Designing a minibinder against a Streptomyces DUF6415 protein

The target is a DUF6415 family natural product biosynthesis protein from Streptomyces.

Target sequence: MSARETDTTAQPDSLTELIEEGLAAAGILPTHHRVDQLDKQLRVEMDRLLPVVQAQADRLNKGTPDWYLQQRVIDSARRTLQDGPGDGLRSAAMQVRELALQCAALARYADLPGDSQ

Starting binder sequence: SLSPEERETLKEELREIKGKLREAVEALSERLAAGGSSEEARTRIQEFAYHLEKFIDDIIRALN

Predicted structure:
């Protein structure tokens, strides 16, 4: 597979690119369609990441600093996933930014690429 | 009684406050770690952050 020339400079559909675009959504507002796409894609990634991160948190001693820190991220993400998109473009874009922040935090815990454990 | 626009504005403001609290807690935690703070102090900061974030989210949900 000779993907080096393009893959090393761009990661199509990478979680990192999705999160970066979601973080930027509340600045210059994307189209309604793009906001809906970002919302859907971030929720799919968070649904995938949450069980992994929860399993890690379940191995921590409850009530310790590490447990609170990780469980906060988990529970915050679950609460946001219970909410639908906001009404109107600005509110939906703000929700996308919130999803992206939470997805980034989950990804850091989920040990996706480059974990040296 | 709040209008739909007022509810959305309040939710946006609460999300901004939540973001600033996350940043402040992260900065404080880094300074405490660099200073060799006790596990109890670190636990209390993280416990506070956990409950405060949930409280803010509960308010946002109540405004839906």
């Amino acid at each position: 597979m000779s993907a080096r020339e393009t893959d090393t400079t761009a990661q199509p559909d990478s979680l990192t690119e999705l999160i970066e675009e979601g973080l930027a959504a509340a600045g210059i507002l994307p189209t309604h369609h793009r906001v809906d796409q970002l919302d859907k894609q971030l929720r799919v990634e968070m649904d995938r990441l949450l069980p992994v991160v929860q399993a890690q948190a379940d191995r921590l001693n409850k009530g310790t600093p590490d447990w609170y820190l990780q469980q906060r991220v988990i529970d915050s993400a679950r609460r946001t996933l219970q909410d639908g998109p906001g009404d109107g473009l600005r509110s939906a874009a703000m929700q996308v930014r919130e999803l992206a922040l939470q997805c980034a935090a989950l990804a850091r815990y989920a040990d996706l690429p480059g974990d040296s454990q | 009684s709040l209008s739909p626009e007022e509810r959305e504005t309040l939710k946006e403001e609460l999300r901004e406050i939540k973001g600033k609290l996350r940043e402040a807690v992260e900065a404080l935690s880094e300074r405490l770690a660099a200073g060799g703070s006790s596990e109890e102090a670190r636990t209390r900061i993280q416990e506070f952050a956990y409950h405060l974030e949930k409280f803010i989210d509960d308010i946002i949900r109540a405004l839906n």

Every structure and outcome here comes from computation, and none from measurement.

1. We begin with T9D+E47K+E53D. Thr9, on the binder's first helix, has no lasting partner. On its second helix, Glu47 hydrogen-bonds to target Tyr68, while Glu53 forms a salt bridge with target Arg72 and a hydrogen bond with target Ser76. The predicted effect is positive, and this mutant becomes the parent sequence, our base for further mutation and comparison. Asp9 stays free, Lys47 rests on Tyr68 without the hydrogen bond, and Asp53 still touches Arg72 but now pairs with target Arg79. The shorter acid may fit better between these arginines, though we cannot credit any one mutation.

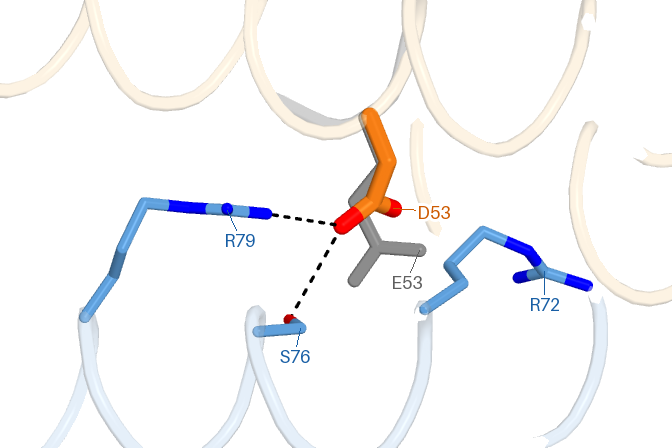
E53D beside target Arg72, Ser76 and Arg79, with the old side chain in gray, the new one in orange and target residues in blue. These views use one predicted model apiece and draw its polar contacts as dashes; only those that persist from model to model count as bonds in the text.

2. Next is R15Y, on the first helix, where the arginine lies against target Glu98. This mutant is a better predicted binder, and we carry it forward. Tyr15 keeps that contact and also reaches target Met94, while binder Lys18 settles against Glu98. The likely reason is that an aromatic ring gives the methionine a broad nonpolar surface to lean on.

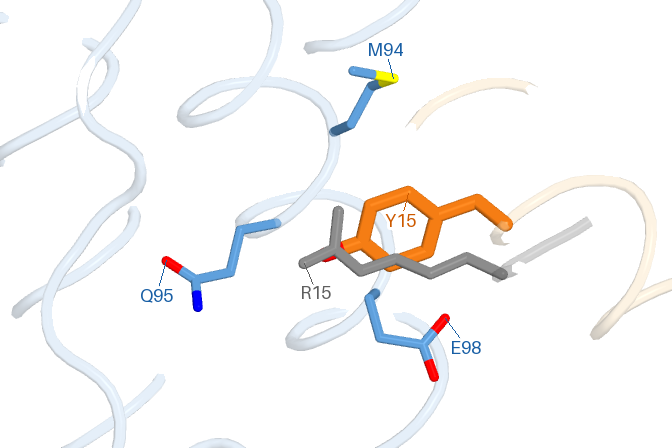
R15Y with target Met94, Gln95 and Glu98.

3. T43I changes a second-helix threonine that sits against target Pro65 and Tyr68. It is predicted to be neutral, so the parent sequence stands. Ile43 keeps both neighbors and adds target Thr64, but extra nonpolar bulk here apparently offers little.

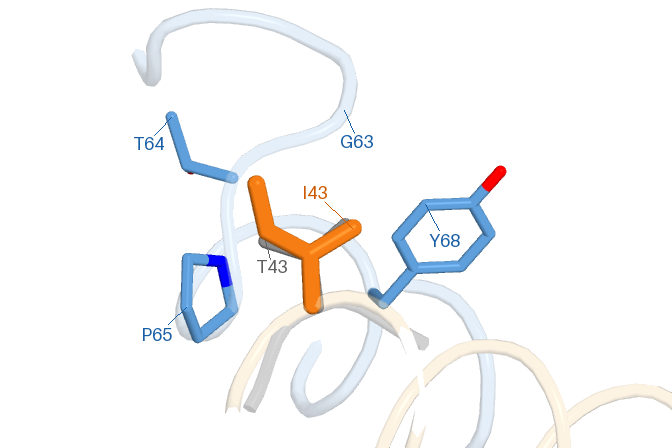
T43I with target Thr64, Pro65 and Tyr68.

4. E8D shortens a first-helix glutamate that touches target Ser91 and hydrogen-bonds to its backbone. The mutation is computed to be favorable and joins the parent sequence. Asp8 lies against target Arg90 and Met94 instead. The charge is unchanged, so the gain probably comes from how a shorter side chain fits this patch.

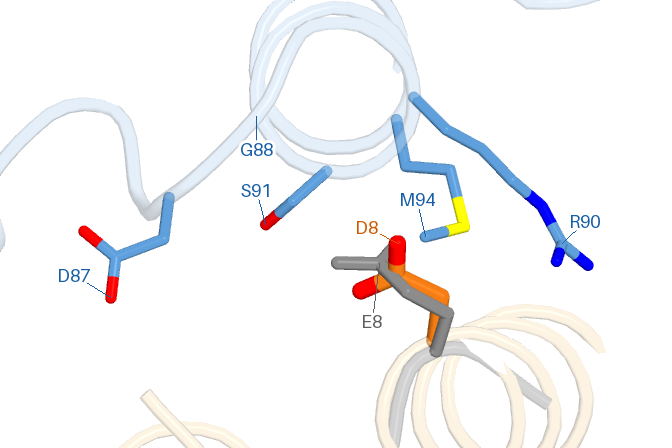
E8D with target Arg90, Ser91 and Met94.

5. Now consider K18N+E39M+R61Y+N64V. On the first helix, Lys18 hydrogen-bonds to target Ser76 and pairs with target Glu98. On the second, Glu39 touches target Pro65, while Arg61 forms a salt bridge with target Asp83 and hydrogen bonds with the target's Gln82 and Arg79 backbone. The binder's terminal Asn64 grazes Asp83. The predicted effect is strongly negative, and we keep the parent sequence. The mutant cannot be placed reliably on the target, so its contacts are unknown. Losing the charges of Lys18 and Arg61 together is a plausible cause.

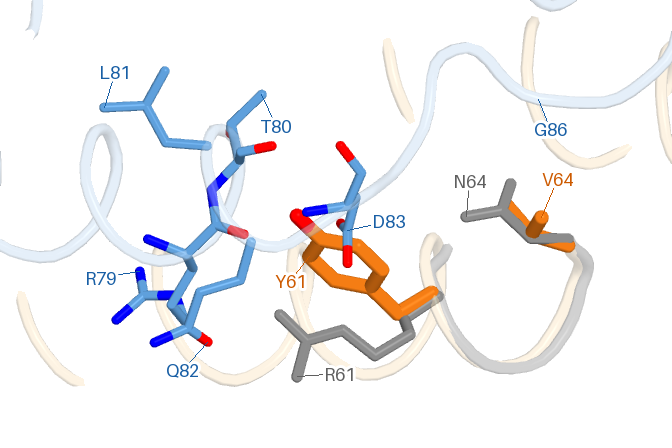
R61Y and N64V, with the mutant laid onto the parent's pose, near target Arg79, Gln82, Asp83 and Gly86.

6. D9L+Y15D+E39A+A49G alters both helices. In the parent sequence, Asp9 now pairs with target Arg90, Tyr15 covers target Met94 and Glu98, Glu39 meets target Pro65, and Ala49 brushes target Arg72. This is a far poorer predicted binder and is set aside. No dependable binding arrangement emerges. One suspect is Asp15, which removes the ring and would put a negative charge beside Glu98, although the lost Asp9 salt bridge could matter too.

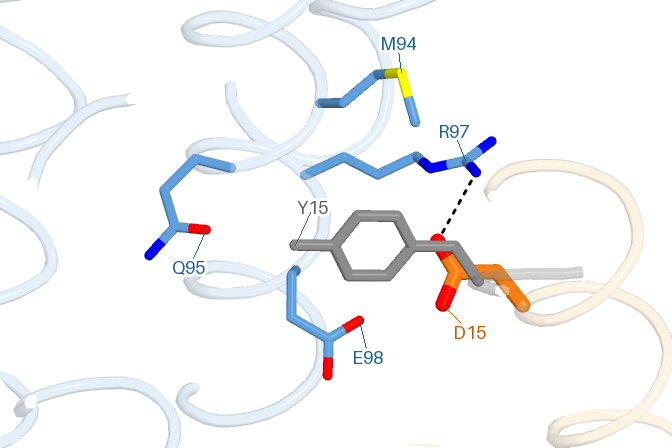
Y15D with target Met94, Arg97 and Glu98.

7. Q46H replaces a second-helix glutamine that rests on target Pro65 and Leu69. The mutation is predicted to be harmless, but brings no gain and is not kept. His46 touches the same residues. Elsewhere, binder Asp53 gains a salt bridge to target Arg72, and binder Lys18 loses its packing against target Glu98. These shifts may offset each other.

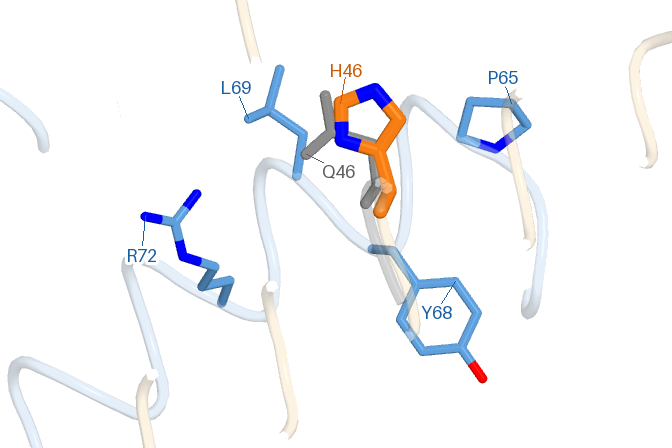
Q46H with target Pro65, Tyr68, Leu69 and Arg72.

8. With R44A we trim a second-helix arginine that makes no persistent contact with the target. The prediction is essentially unchanged, and the parent sequence stays. Ala44 finds no partner either, which suggests that this position contributes little to the interface.

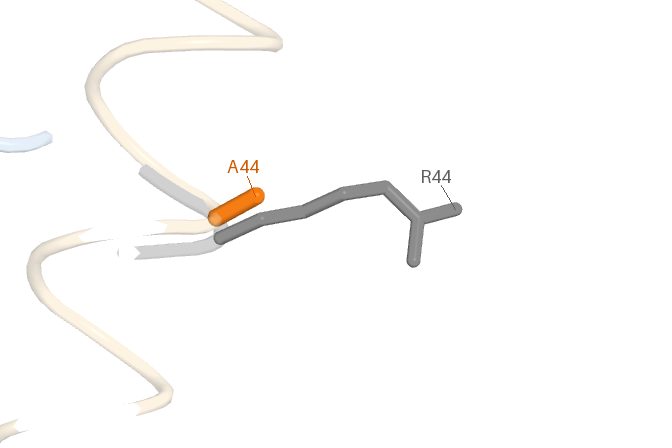
R44A, with no target residue near enough to be drawn.

9. A49G now appears alone, removing the binder methyl group at the edge of target Arg72. Its computed effect is neutral, and we retain alanine. Gly49 still just reaches Arg72. Binder Arg7 and Lys11 gain contacts with target Asp87 and Met94, respectively, while binder Arg22 loses its salt bridge to target Glu98. So A49G by itself seems unable to explain mutant 6.

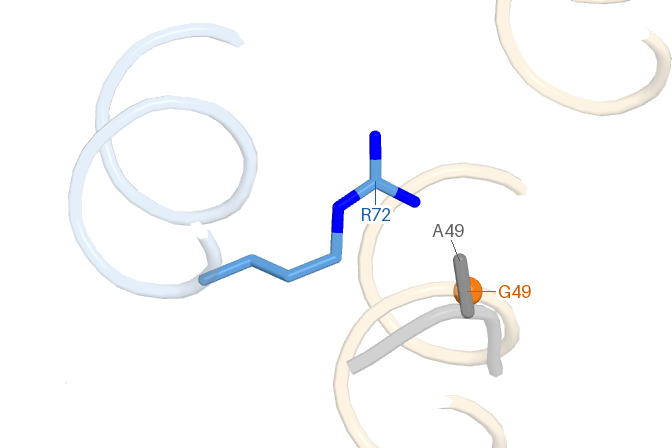
A49G with target Arg72.

10. K18N also returns alone, replacing the binder lysine that links target Ser76 and Glu98. It is predicted to be deleterious and is dropped. Asn18 holds on to neither partner, and binder Arg61 now sits near the like charge of target Arg79. Asparagine probably lacks both the reach and the charge needed here. The loss is smaller than in mutant 5, suggesting that the other mutations there contributed as well.

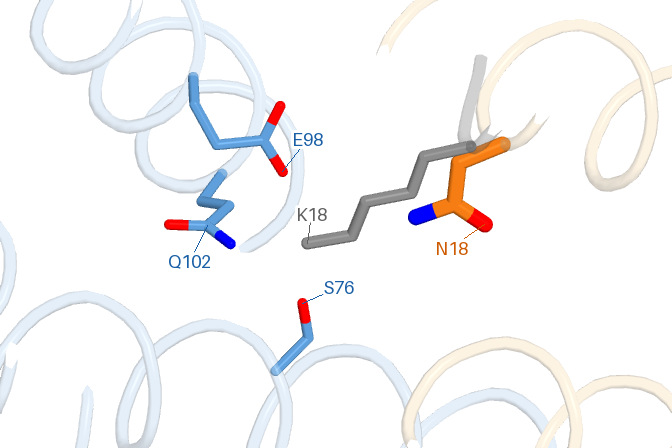
K18N with target Ser76, Glu98 and Gln102.

11. We turn to P4R+G19D+R22T+K54A. On the first helix, Pro4 and Gly19 have no regular partners, and Arg22 pairs with target Glu98. On the second, Lys54 lies against target Arg79. The combination is predicted to be beneficial and becomes the parent sequence. Arg4 reaches target Asp87, and Asp19 forms a salt bridge with target Arg97, despite the negative Glu98 nearby. Thr22 only skims target Arg72, as Ala54 does Arg79. The new contacts and less positive charge beside Arg79 may outweigh the lost Arg22 bridge, but their contributions cannot be separated.

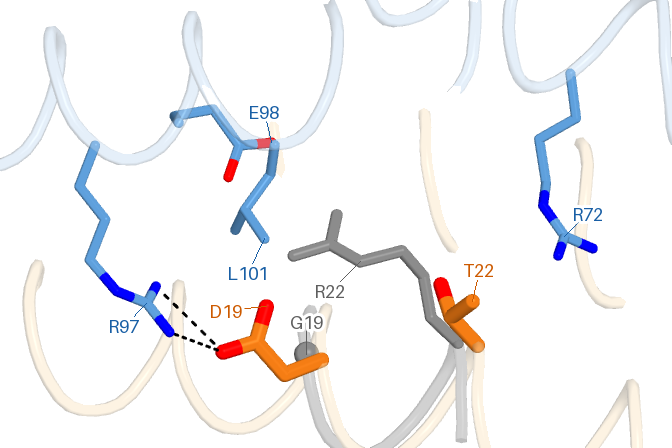
R22T and G19D with target Arg72, Arg97, Glu98 and Leu101.

12. R42L swaps a second-helix arginine that leans on target Pro65. The predicted effect is neutral, leaving the parent sequence in place. Leu42 makes the same contact, so the proline probably needs only some hydrocarbon surface, which either side chain supplies.

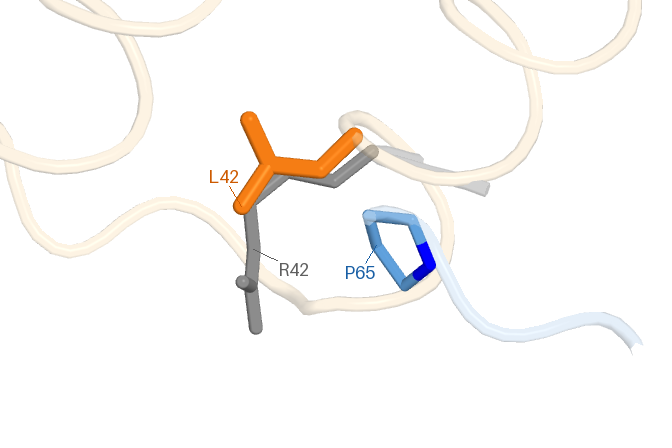
R42L with target Pro65.

13. R42K+Y50L+D53P stays on the second helix. Arg42 touches target Pro65, and Tyr50 nestles among target Tyr68, Gln71, Arg72 and Asp75, hydrogen-bonding to the last. Asp53 engages target Arg72, Ser76 and Arg79. The mutant is computed to be highly unfavorable and is discarded. Its position on the target is too uncertain to assign contacts. Lysine is a conservative replacement, so suspicion falls on leucine, which lacks tyrosine's ring and hydroxyl, and proline, which removes an acid and may distort the helix.

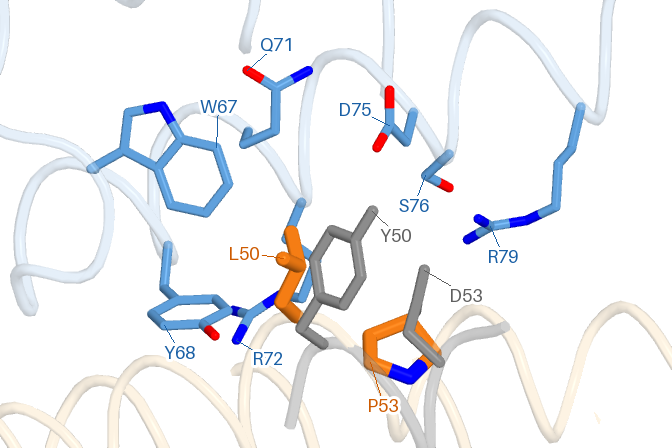
Y50L and D53P, with the mutant laid onto the parent's pose, near target Tyr68, Arg72, Asp75 and Arg79.

14. Next comes D8E+Y15R+D19E+N64A. Binder Asp8 touches target Arg90 and Met94, Tyr15 covers target Met94 and Glu98, Asp19 pairs with target Arg97, and Asn64 now rests on target Gly86. We get a much poorer predicted binder, and the parent sequence holds. Glu8 and Arg15 hydrogen-bond to target Ser91 and Gln95, respectively, but both leave Met94. Glu19 keeps the Arg97 bridge, Ala64 loses contact, and binder Asp9 loses its bridge to Arg90. Reversing the separate gains of mutants 2 and 4 probably explains much of the decline.

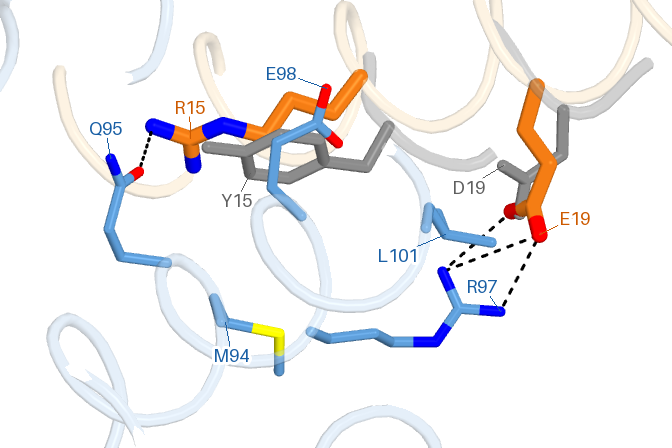
Y15R and D19E with target Met94, Gln95, Arg97 and Glu98.

15. In R4H+D8V+E12M+A54D, the outgoing Arg4 touches target Asp87, and Ala54 grazes target Arg79. Binder Asp8 and Glu12 both contact target Arg90 and Met94, with Glu12 making a salt bridge to the arginine. The set is predicted to be very harmful and is not adopted. His4 keeps Asp87, Met12 keeps Met94, and Asp54 even pairs with Arg79. However, Val8 shifts to target Ser91, and neither it nor Met12 engages Arg90. Stripping acids from around that arginine may be the main cost, though no mutation is isolated.

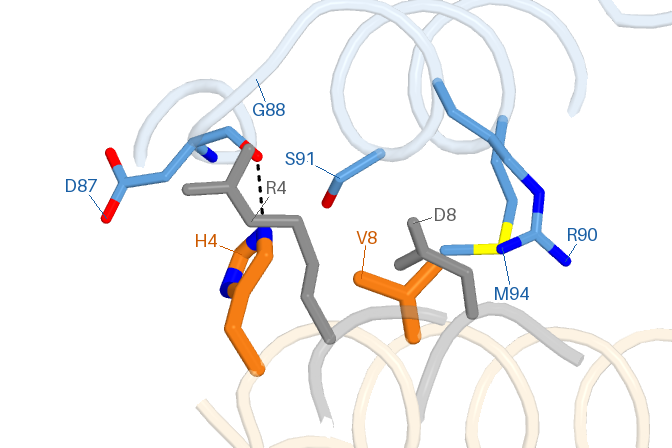
D8V and R4H with target Asp87, Arg90, Ser91 and Met94.

16. R7Y replaces a first-helix arginine that forms a salt bridge with Asp87, in a target loop. The predicted effect is negative, so arginine stays. Tyr7 makes no lasting contact, presumably because an uncharged ring cannot replace the attraction to this acid.

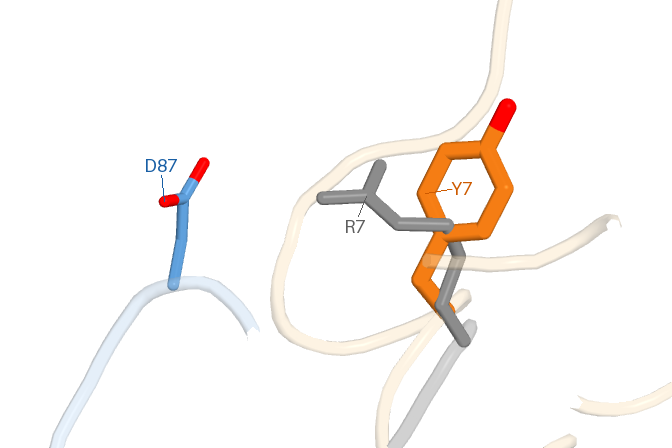
R7Y with target Asp87.

The best design overall is mutant 11, which carries P4R+E8D+T9D+R15Y+G19D+R22T+E47K+E53D+K54A. It is a far better predicted binder than the start, and its interface is modelled with confidence.

Final binder sequence: SLSREERDDLKEELYEIKDKLTEAVEALSERLAAGGSSEEARTRIQKFAYHLDAFIDDIIRALN

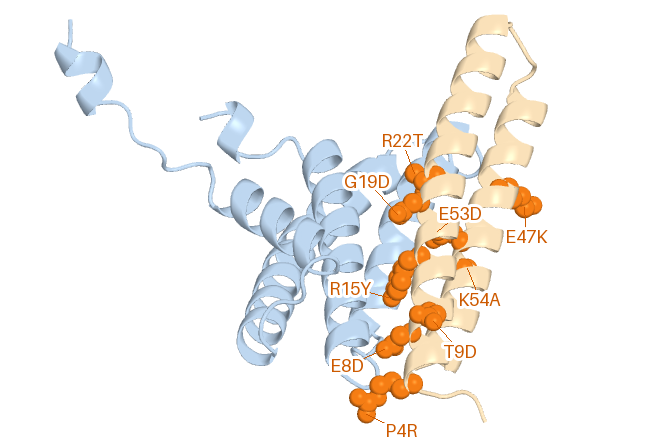
The whole final complex, with the target in pale blue, the binder in pale orange and side chains that differ from the start as orange spheres.

So what does this target want? On the binder's first helix, the predictions favor a short acid at position 8 beside target Arg90 and Met94, and tyrosine at 15 over Met94. They also favor long, positive side chains at 7 and 18, facing target Asp87 and Glu98, respectively. Single mutations support each of these choices.

Contacts and combined mutations suggest the rest: acids at binder positions 9 and 12 for target Arg90, at 19 for target Arg97, and at 53 and 57 for target Arg79. Tyrosine at 50 fills the patch around target Asp75, and arginine at 61 meets target Asp83. Binder positions 42, 43, 44, 46 and 49 tolerate the single replacements tried.

The predictions argue against removing the charges at 7 and 18 or lengthening the acid at 8. With less certainty, they also discourage a charged residue at 15, nonpolar replacements for the acids around target Arg90, losing the ring at 50, and proline within the second helix.